User: The target is the Algimonas UPF0102 protein GCM10009069_18820: MTDKRPQKSRQRAEKAGRVAEHWVALYLILTGHRILARRFKTRSGEIDLVARRGKTLIFVEVKQRAKAEHTIDPVTARSEERIIRAGEIFLSRHPQFVDQGAALRYDIAIVTGRWRITHRRDVFRGW
The starting nanobody is: QVQLVESGGGLVQPGRSLRLSCAASGYTLSDRWTAWYRQAPGKQRELVASIFDERNIRYADSVKGRFTISRDNGKNTVYLQMNSLKPEDTAVYYCNVAVNKYWGQGTQVTVSS
Where do they meet?

Advisor: The site spans the target's helical residues from E80 to D99, plus nearby strands and loops bearing F59, G101 and L104. Numbering runs sequentially along each chain, without an antibody scheme. None of these binders has been made or tested; structures and outcomes alike are predictions.

User: What do the binder mutations R to Q at position 32 and W to Y at position 33 do to binding?

Advisor: Predicted binding weakens. In the parent, the best design so far, CDR1's R32 forms salt bridges with target E81 and E88, while W33 rests against target E88 and L91. The variant cannot be placed reliably, so its contacts are unknown.

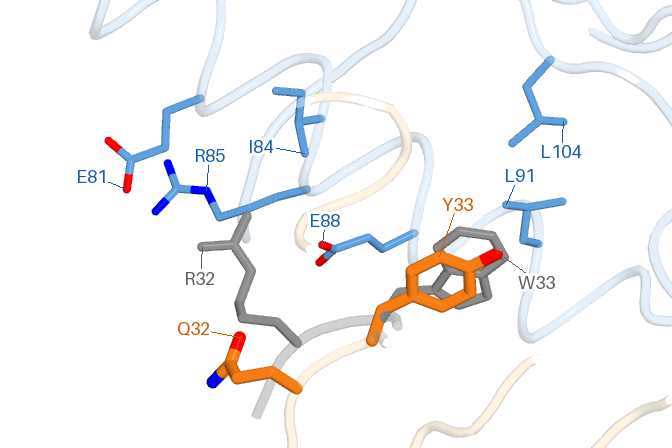
Mutations at 32 and 33 near target E81, E88 and L91, with old side chains gray, new ones orange and target residues blue. Here and below, any dashes link polar atoms that lie close in one sampled model; the text follows the consensus of the predictions, so the two can differ.

User: Are N to Y at position 56 and V to F at position 99 neutral together?

Advisor: Yes, as modelled, so the parent stays. Binder Y56 settles against target S92, and F99 keeps target L91 while trading E88 and Y106 for F59 and L104. This hydrophobic patch seems to have room for a ring.

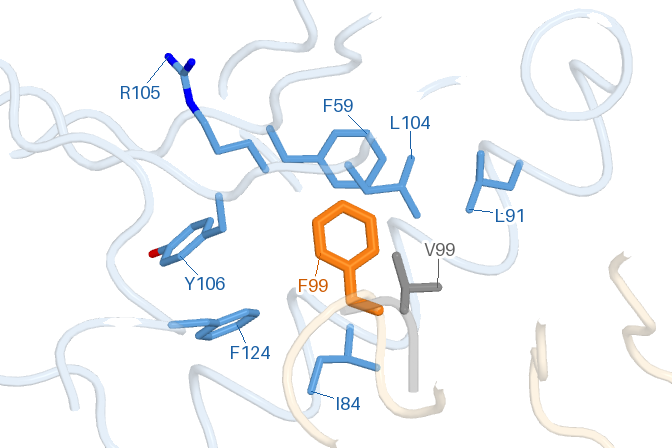
V to F at position 99 among target F59, L91 and L104.

User: Would Y to K at position 27 with F to G at position 52 bind better or worse?

Advisor: Neither; predicted binding is similar. Neither new residue holds a steady contact, and position 52 loses target S92. A new salt bridge from binder D31 to target R85 may compensate.

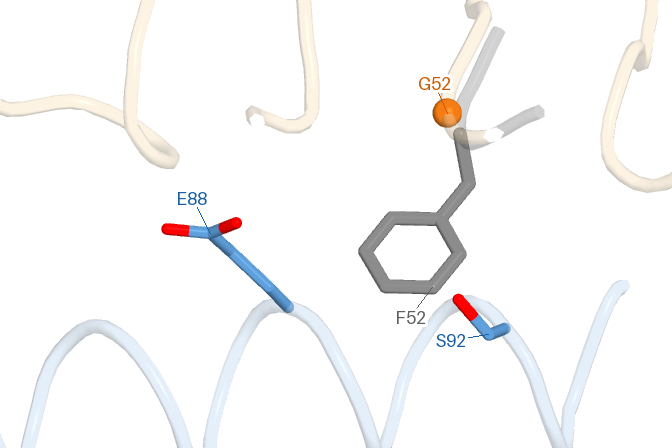
F to G at position 52 near target E88 and S92.

User: Verdict on V to I at position 99 with N to Y at position 100?

Advisor: Neutral, by prediction. In CDR3, I99 gains target F59, I84 and G87 but leaves L91 and Y106. Binder Y100 gives up a hydrogen bond to the target's L104 backbone and adds packing against R105 and F124, apparently an even exchange.

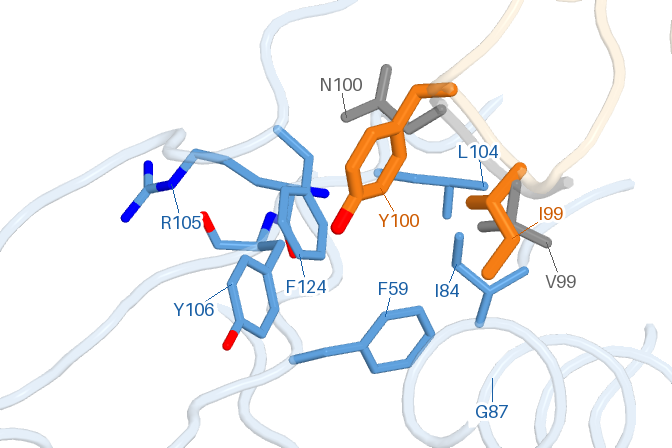
Mutations at 99 and 100 beside target F59, Y106 and F124.

User: Do A to K at position 98 and N to Q at position 100 make a better or worse binder?

Advisor: The modelled binder stays comparable. Its K98 gains a salt bridge to target E81, but hydrogen bonds from binder positions 100 and 61 to the target backbone disappear, perhaps cancelling the gain.

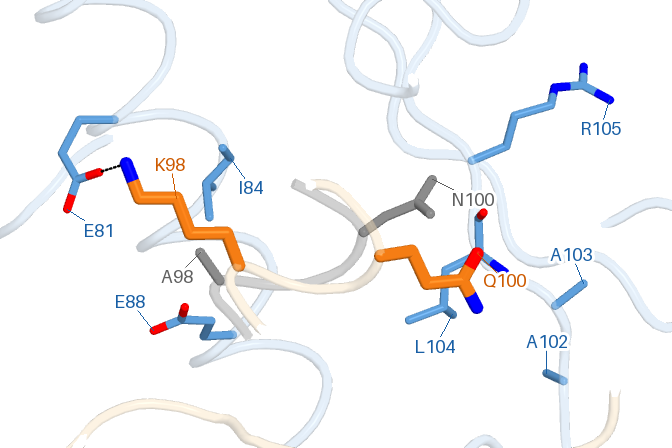
Mutations at 98 and 100 near target E81 and L104.

User: What follows from N to Y at position 56 with A to V at position 98?

Advisor: Binding is expected to weaken. The new residues meet target S92 and I84, but binder V99 loses target E88 and L91, and binder R58 loses its salt bridge to target D99. Y56 also appears in a neutral variant, which casts suspicion on the valine without isolating it.

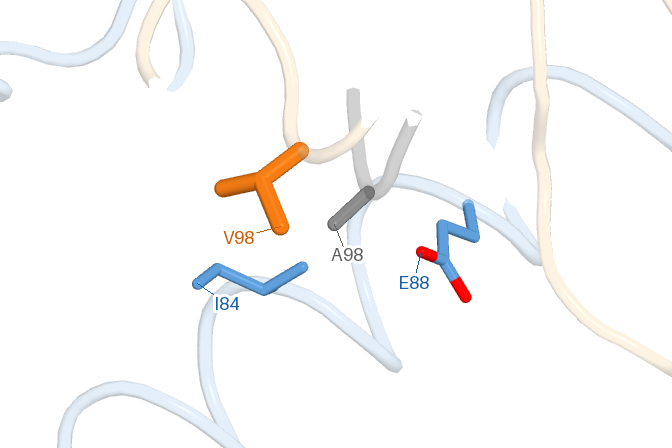
A to V at position 98 beside target I84 and E88.

User: Is D to N at position 31 with F to L at position 52 a neutral change?

Advisor: Yes, in the prediction. Binder position 31 loses a backbone hydrogen bond with target R85, and L52 only grazes the helix. New packing elsewhere, against target I84, L104 and F124, may offset this.

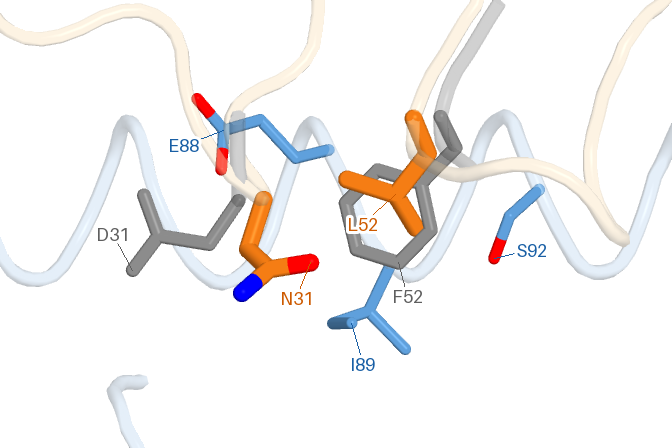
Mutations at 31 and 52, with target E88, I89 and S92.

User: Is W to L at position 33 with K to R at position 101 better or worse than the parent?

Advisor: Computed binding is about the same. Leucine still covers target E88 and L91, and arginine retains the positive charge that pairs with target E80.

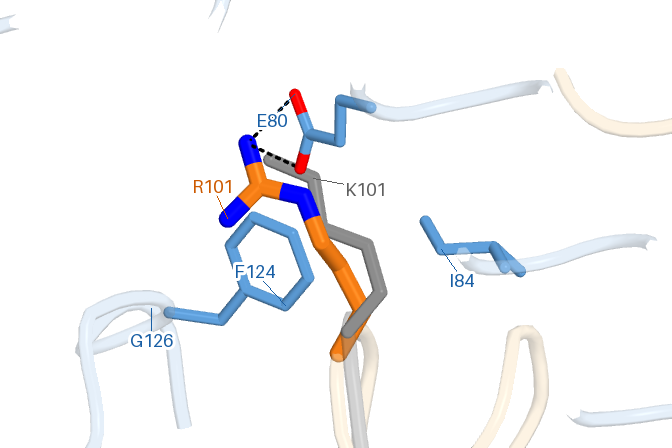
K to R at position 101 near target E80 and I84.

User: Your verdict on V to I at position 99 with K to Y at position 101?

Advisor: Detrimental, as predicted. Binder I99 adds packing, but Y101 offers target E80 a hydrogen bond in place of a salt bridge. Since I99 and R101 each occur in neutral variants, the lost charge is the likelier cause.

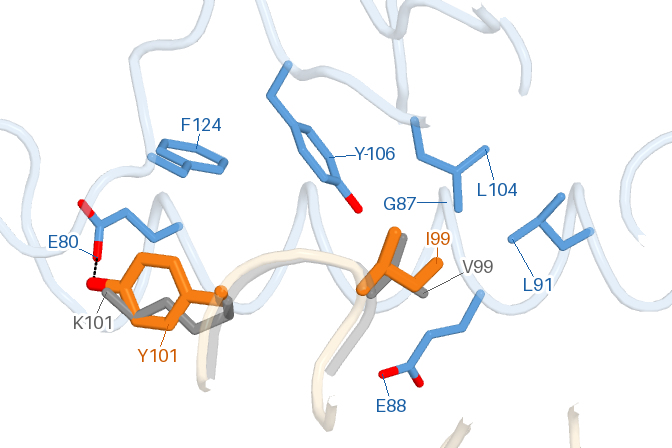
Mutations at 99 and 101 near target E80, L91 and F124.

User: Do D to N at position 53 and E to D at position 54 improve or worsen the binder?

Advisor: They improve predicted binding, and this variant becomes the parent. Neither CDR2 position has a steady target contact before or after, so direct contacts do not explain it. The effect may be indirect: binder W33 gains a backbone hydrogen bond with target E88 and reaches L104, and binder A98 meets target I84, although binder D31 loses its hydrogen bond.

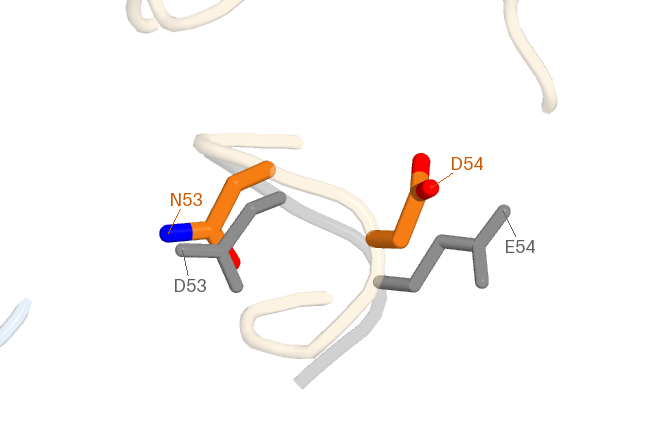
Mutations at 53 and 54, with no target residue close enough to draw.

User: How do R to Y at position 32 and A to I at position 98 affect binding?

Advisor: Modelled binding weakens. Binder I98 reaches target E88 and W127, and the pose shifts. Tyrosine lies against target R85 and E88 but cannot replace arginine's salt bridges, a plausible cost.

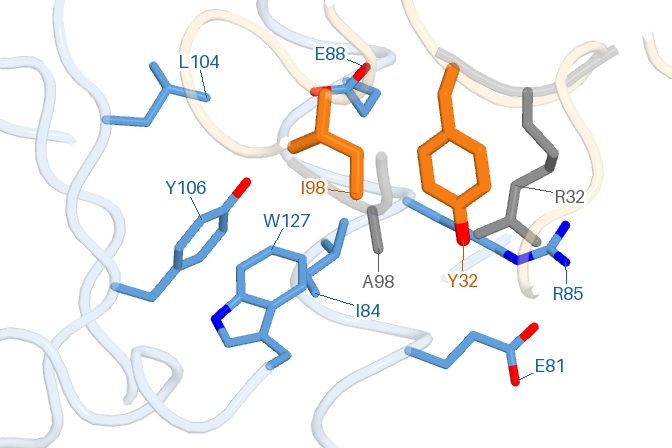
Mutations at 32 and 98 near target E81, E88 and W127.

User: Are W to L at position 33 and V to I at position 99 neutral?

Advisor: No, the pair is predicted to be detrimental. Both positions lose target L91, and the smaller L33 also misses target L104. Each mutation appears in a neutral variant of the earlier parent, so uncovering L91 from both sides may be the problem.

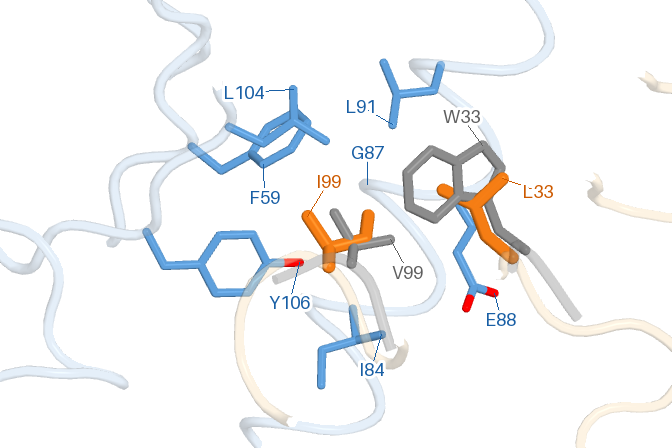
Mutations at 33 and 99 around target E88, L91 and L104.

User: Would S to L at position 50 with R to N at position 58 bind better or worse?

Advisor: Worse than the parent, as computed. Binder position 50 keeps target V98, while N58 hydrogen-bonds to the target backbone instead of forming a salt bridge with D99. Binder D61 also loses its backbone bond to D99, suggesting a loosened edge.

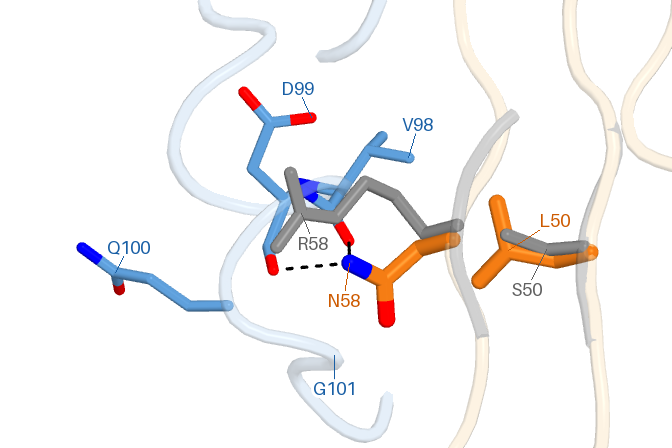
Mutations at 50 and 58 near target V98 and D99, with the parent overlaid on the new pose.

User: Verdict on R to I at position 32 with V to I at position 99?

Advisor: Strongly detrimental, by prediction. Binder I99 keeps valine's contacts and adds others, but I32 merely brushes target R85. Losing the salt bridges to target E81 and E88 probably dominates.

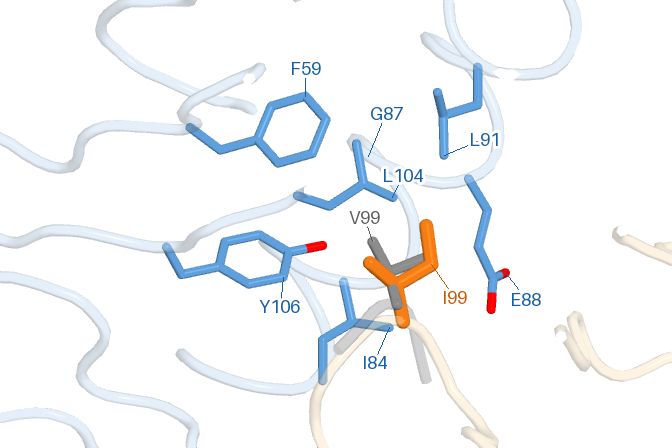
V to I at position 99 among target G87, L91 and L104.

User: Do R to G at position 32 and N to D at position 100 give a better or worse binder?

Advisor: A worse one, in the model. Glycine has no side chain to pair with the target's glutamates. Binder D100 loses the hydrogen bond to target L104 and puts negative charge near target D122. Either could hurt.

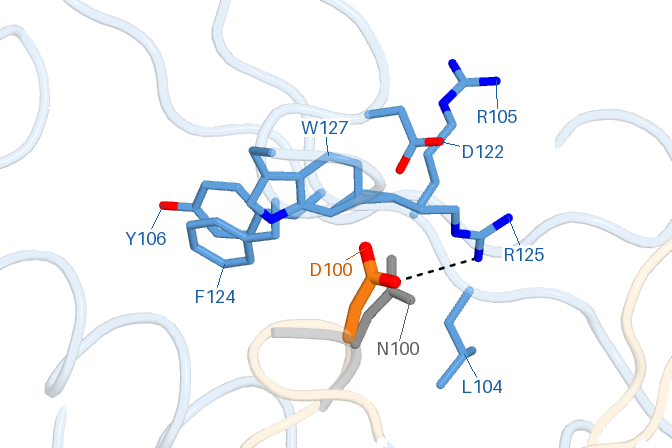
N to D at position 100 near target L104 and D122.

User: What is the consequence of S to N at position 50 with Y to R at position 59?

Advisor: Predicted binding is weaker. Local contacts change little, with binder N50 still against target V98. The cost may lie in backbone hydrogen bonds lost elsewhere, from binder W33 to target E88 and binder D61 to target D99.

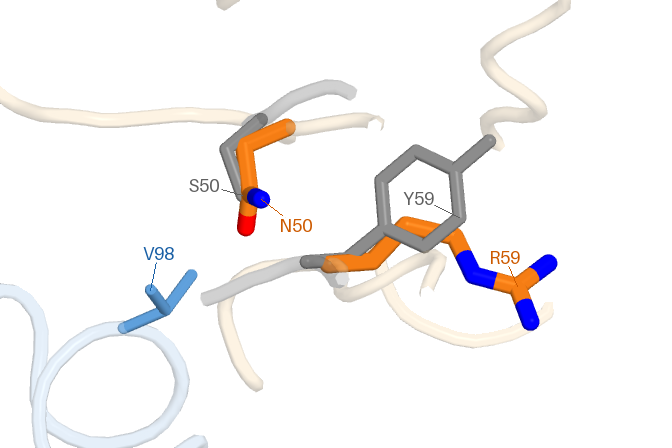
Mutations at 50 and 59 near target V98.

User: Is R to G at position 55 with N to G at position 100 neutral?

Advisor: No, it is predicted to be beneficial and is carried forward. Binder position 55 has no steady contact either way, and G100 surrenders the hydrogen bond to target L104. However, binder R32, Y37 and F52 gain packing against target E88, L104 and L91, respectively. Glycine's flexibility may let the loops settle, though neither mutation can be credited alone.

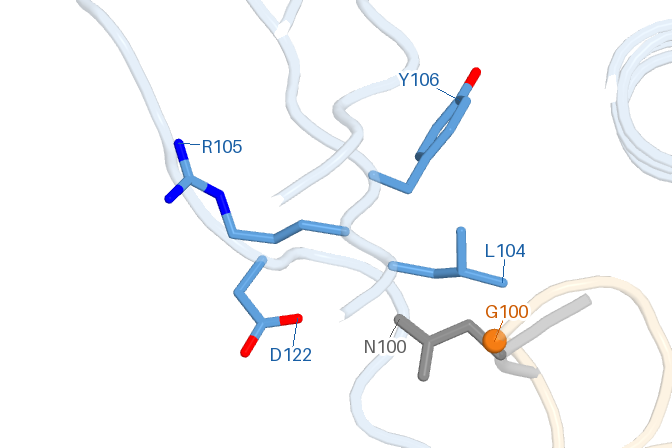
N to G at position 100 near target L104 and Y106.

User: Which design is best overall?

Advisor: The one carrying N53, D54, G55 and G100: QVQLVESGGGLVQPGRSLRLSCAASGYTLSDRWTAWYRQAPGKQRELVASIFNDGNIRYADSVKGRFTISRDNGKNTVYLQMNSLKPEDTAVYYCNVAVGKYWGQGTQVTVSS
It is predicted to bind far better than the start, with moderate confidence in its interface.

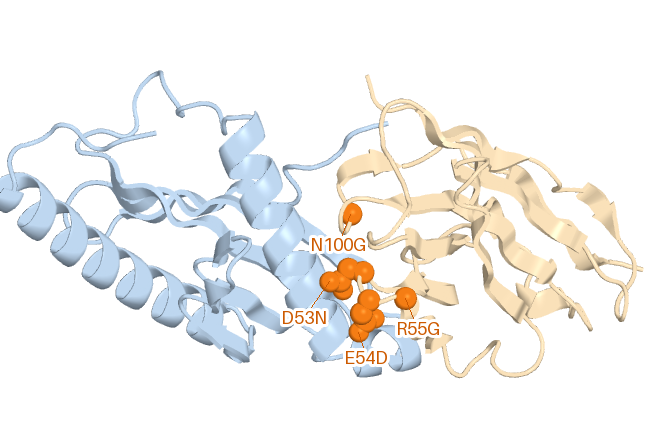
The final complex, with the target pale blue, the binder pale orange and mutated side chains as orange spheres.

User: What does this target want from a binder?

Advisor: The predictions favor positive side chains around a hydrophobic center. Binder R32 pairs with target E81 and E88, lysine or arginine at binder position 101 with target E80, and binder R58 and K64 with target D99. In the center, binder W33 and V99 cover target L91 and its neighbors, while framework L47 and D61 bond to the target's backbone at G101 and D99. Both gains come from loop residues with little direct contact, apparently helping these anchors sit well.

The predictions disfavor variants that remove the positive charge at binder position 32, 58 or 101, pull both 33 and 99 off target L91, or put an acid near target D122. Larger residues at binder position 50 and beta-branched ones at 98 also warrant caution. Because the mutations come in pairs, these single-position preferences remain inferences.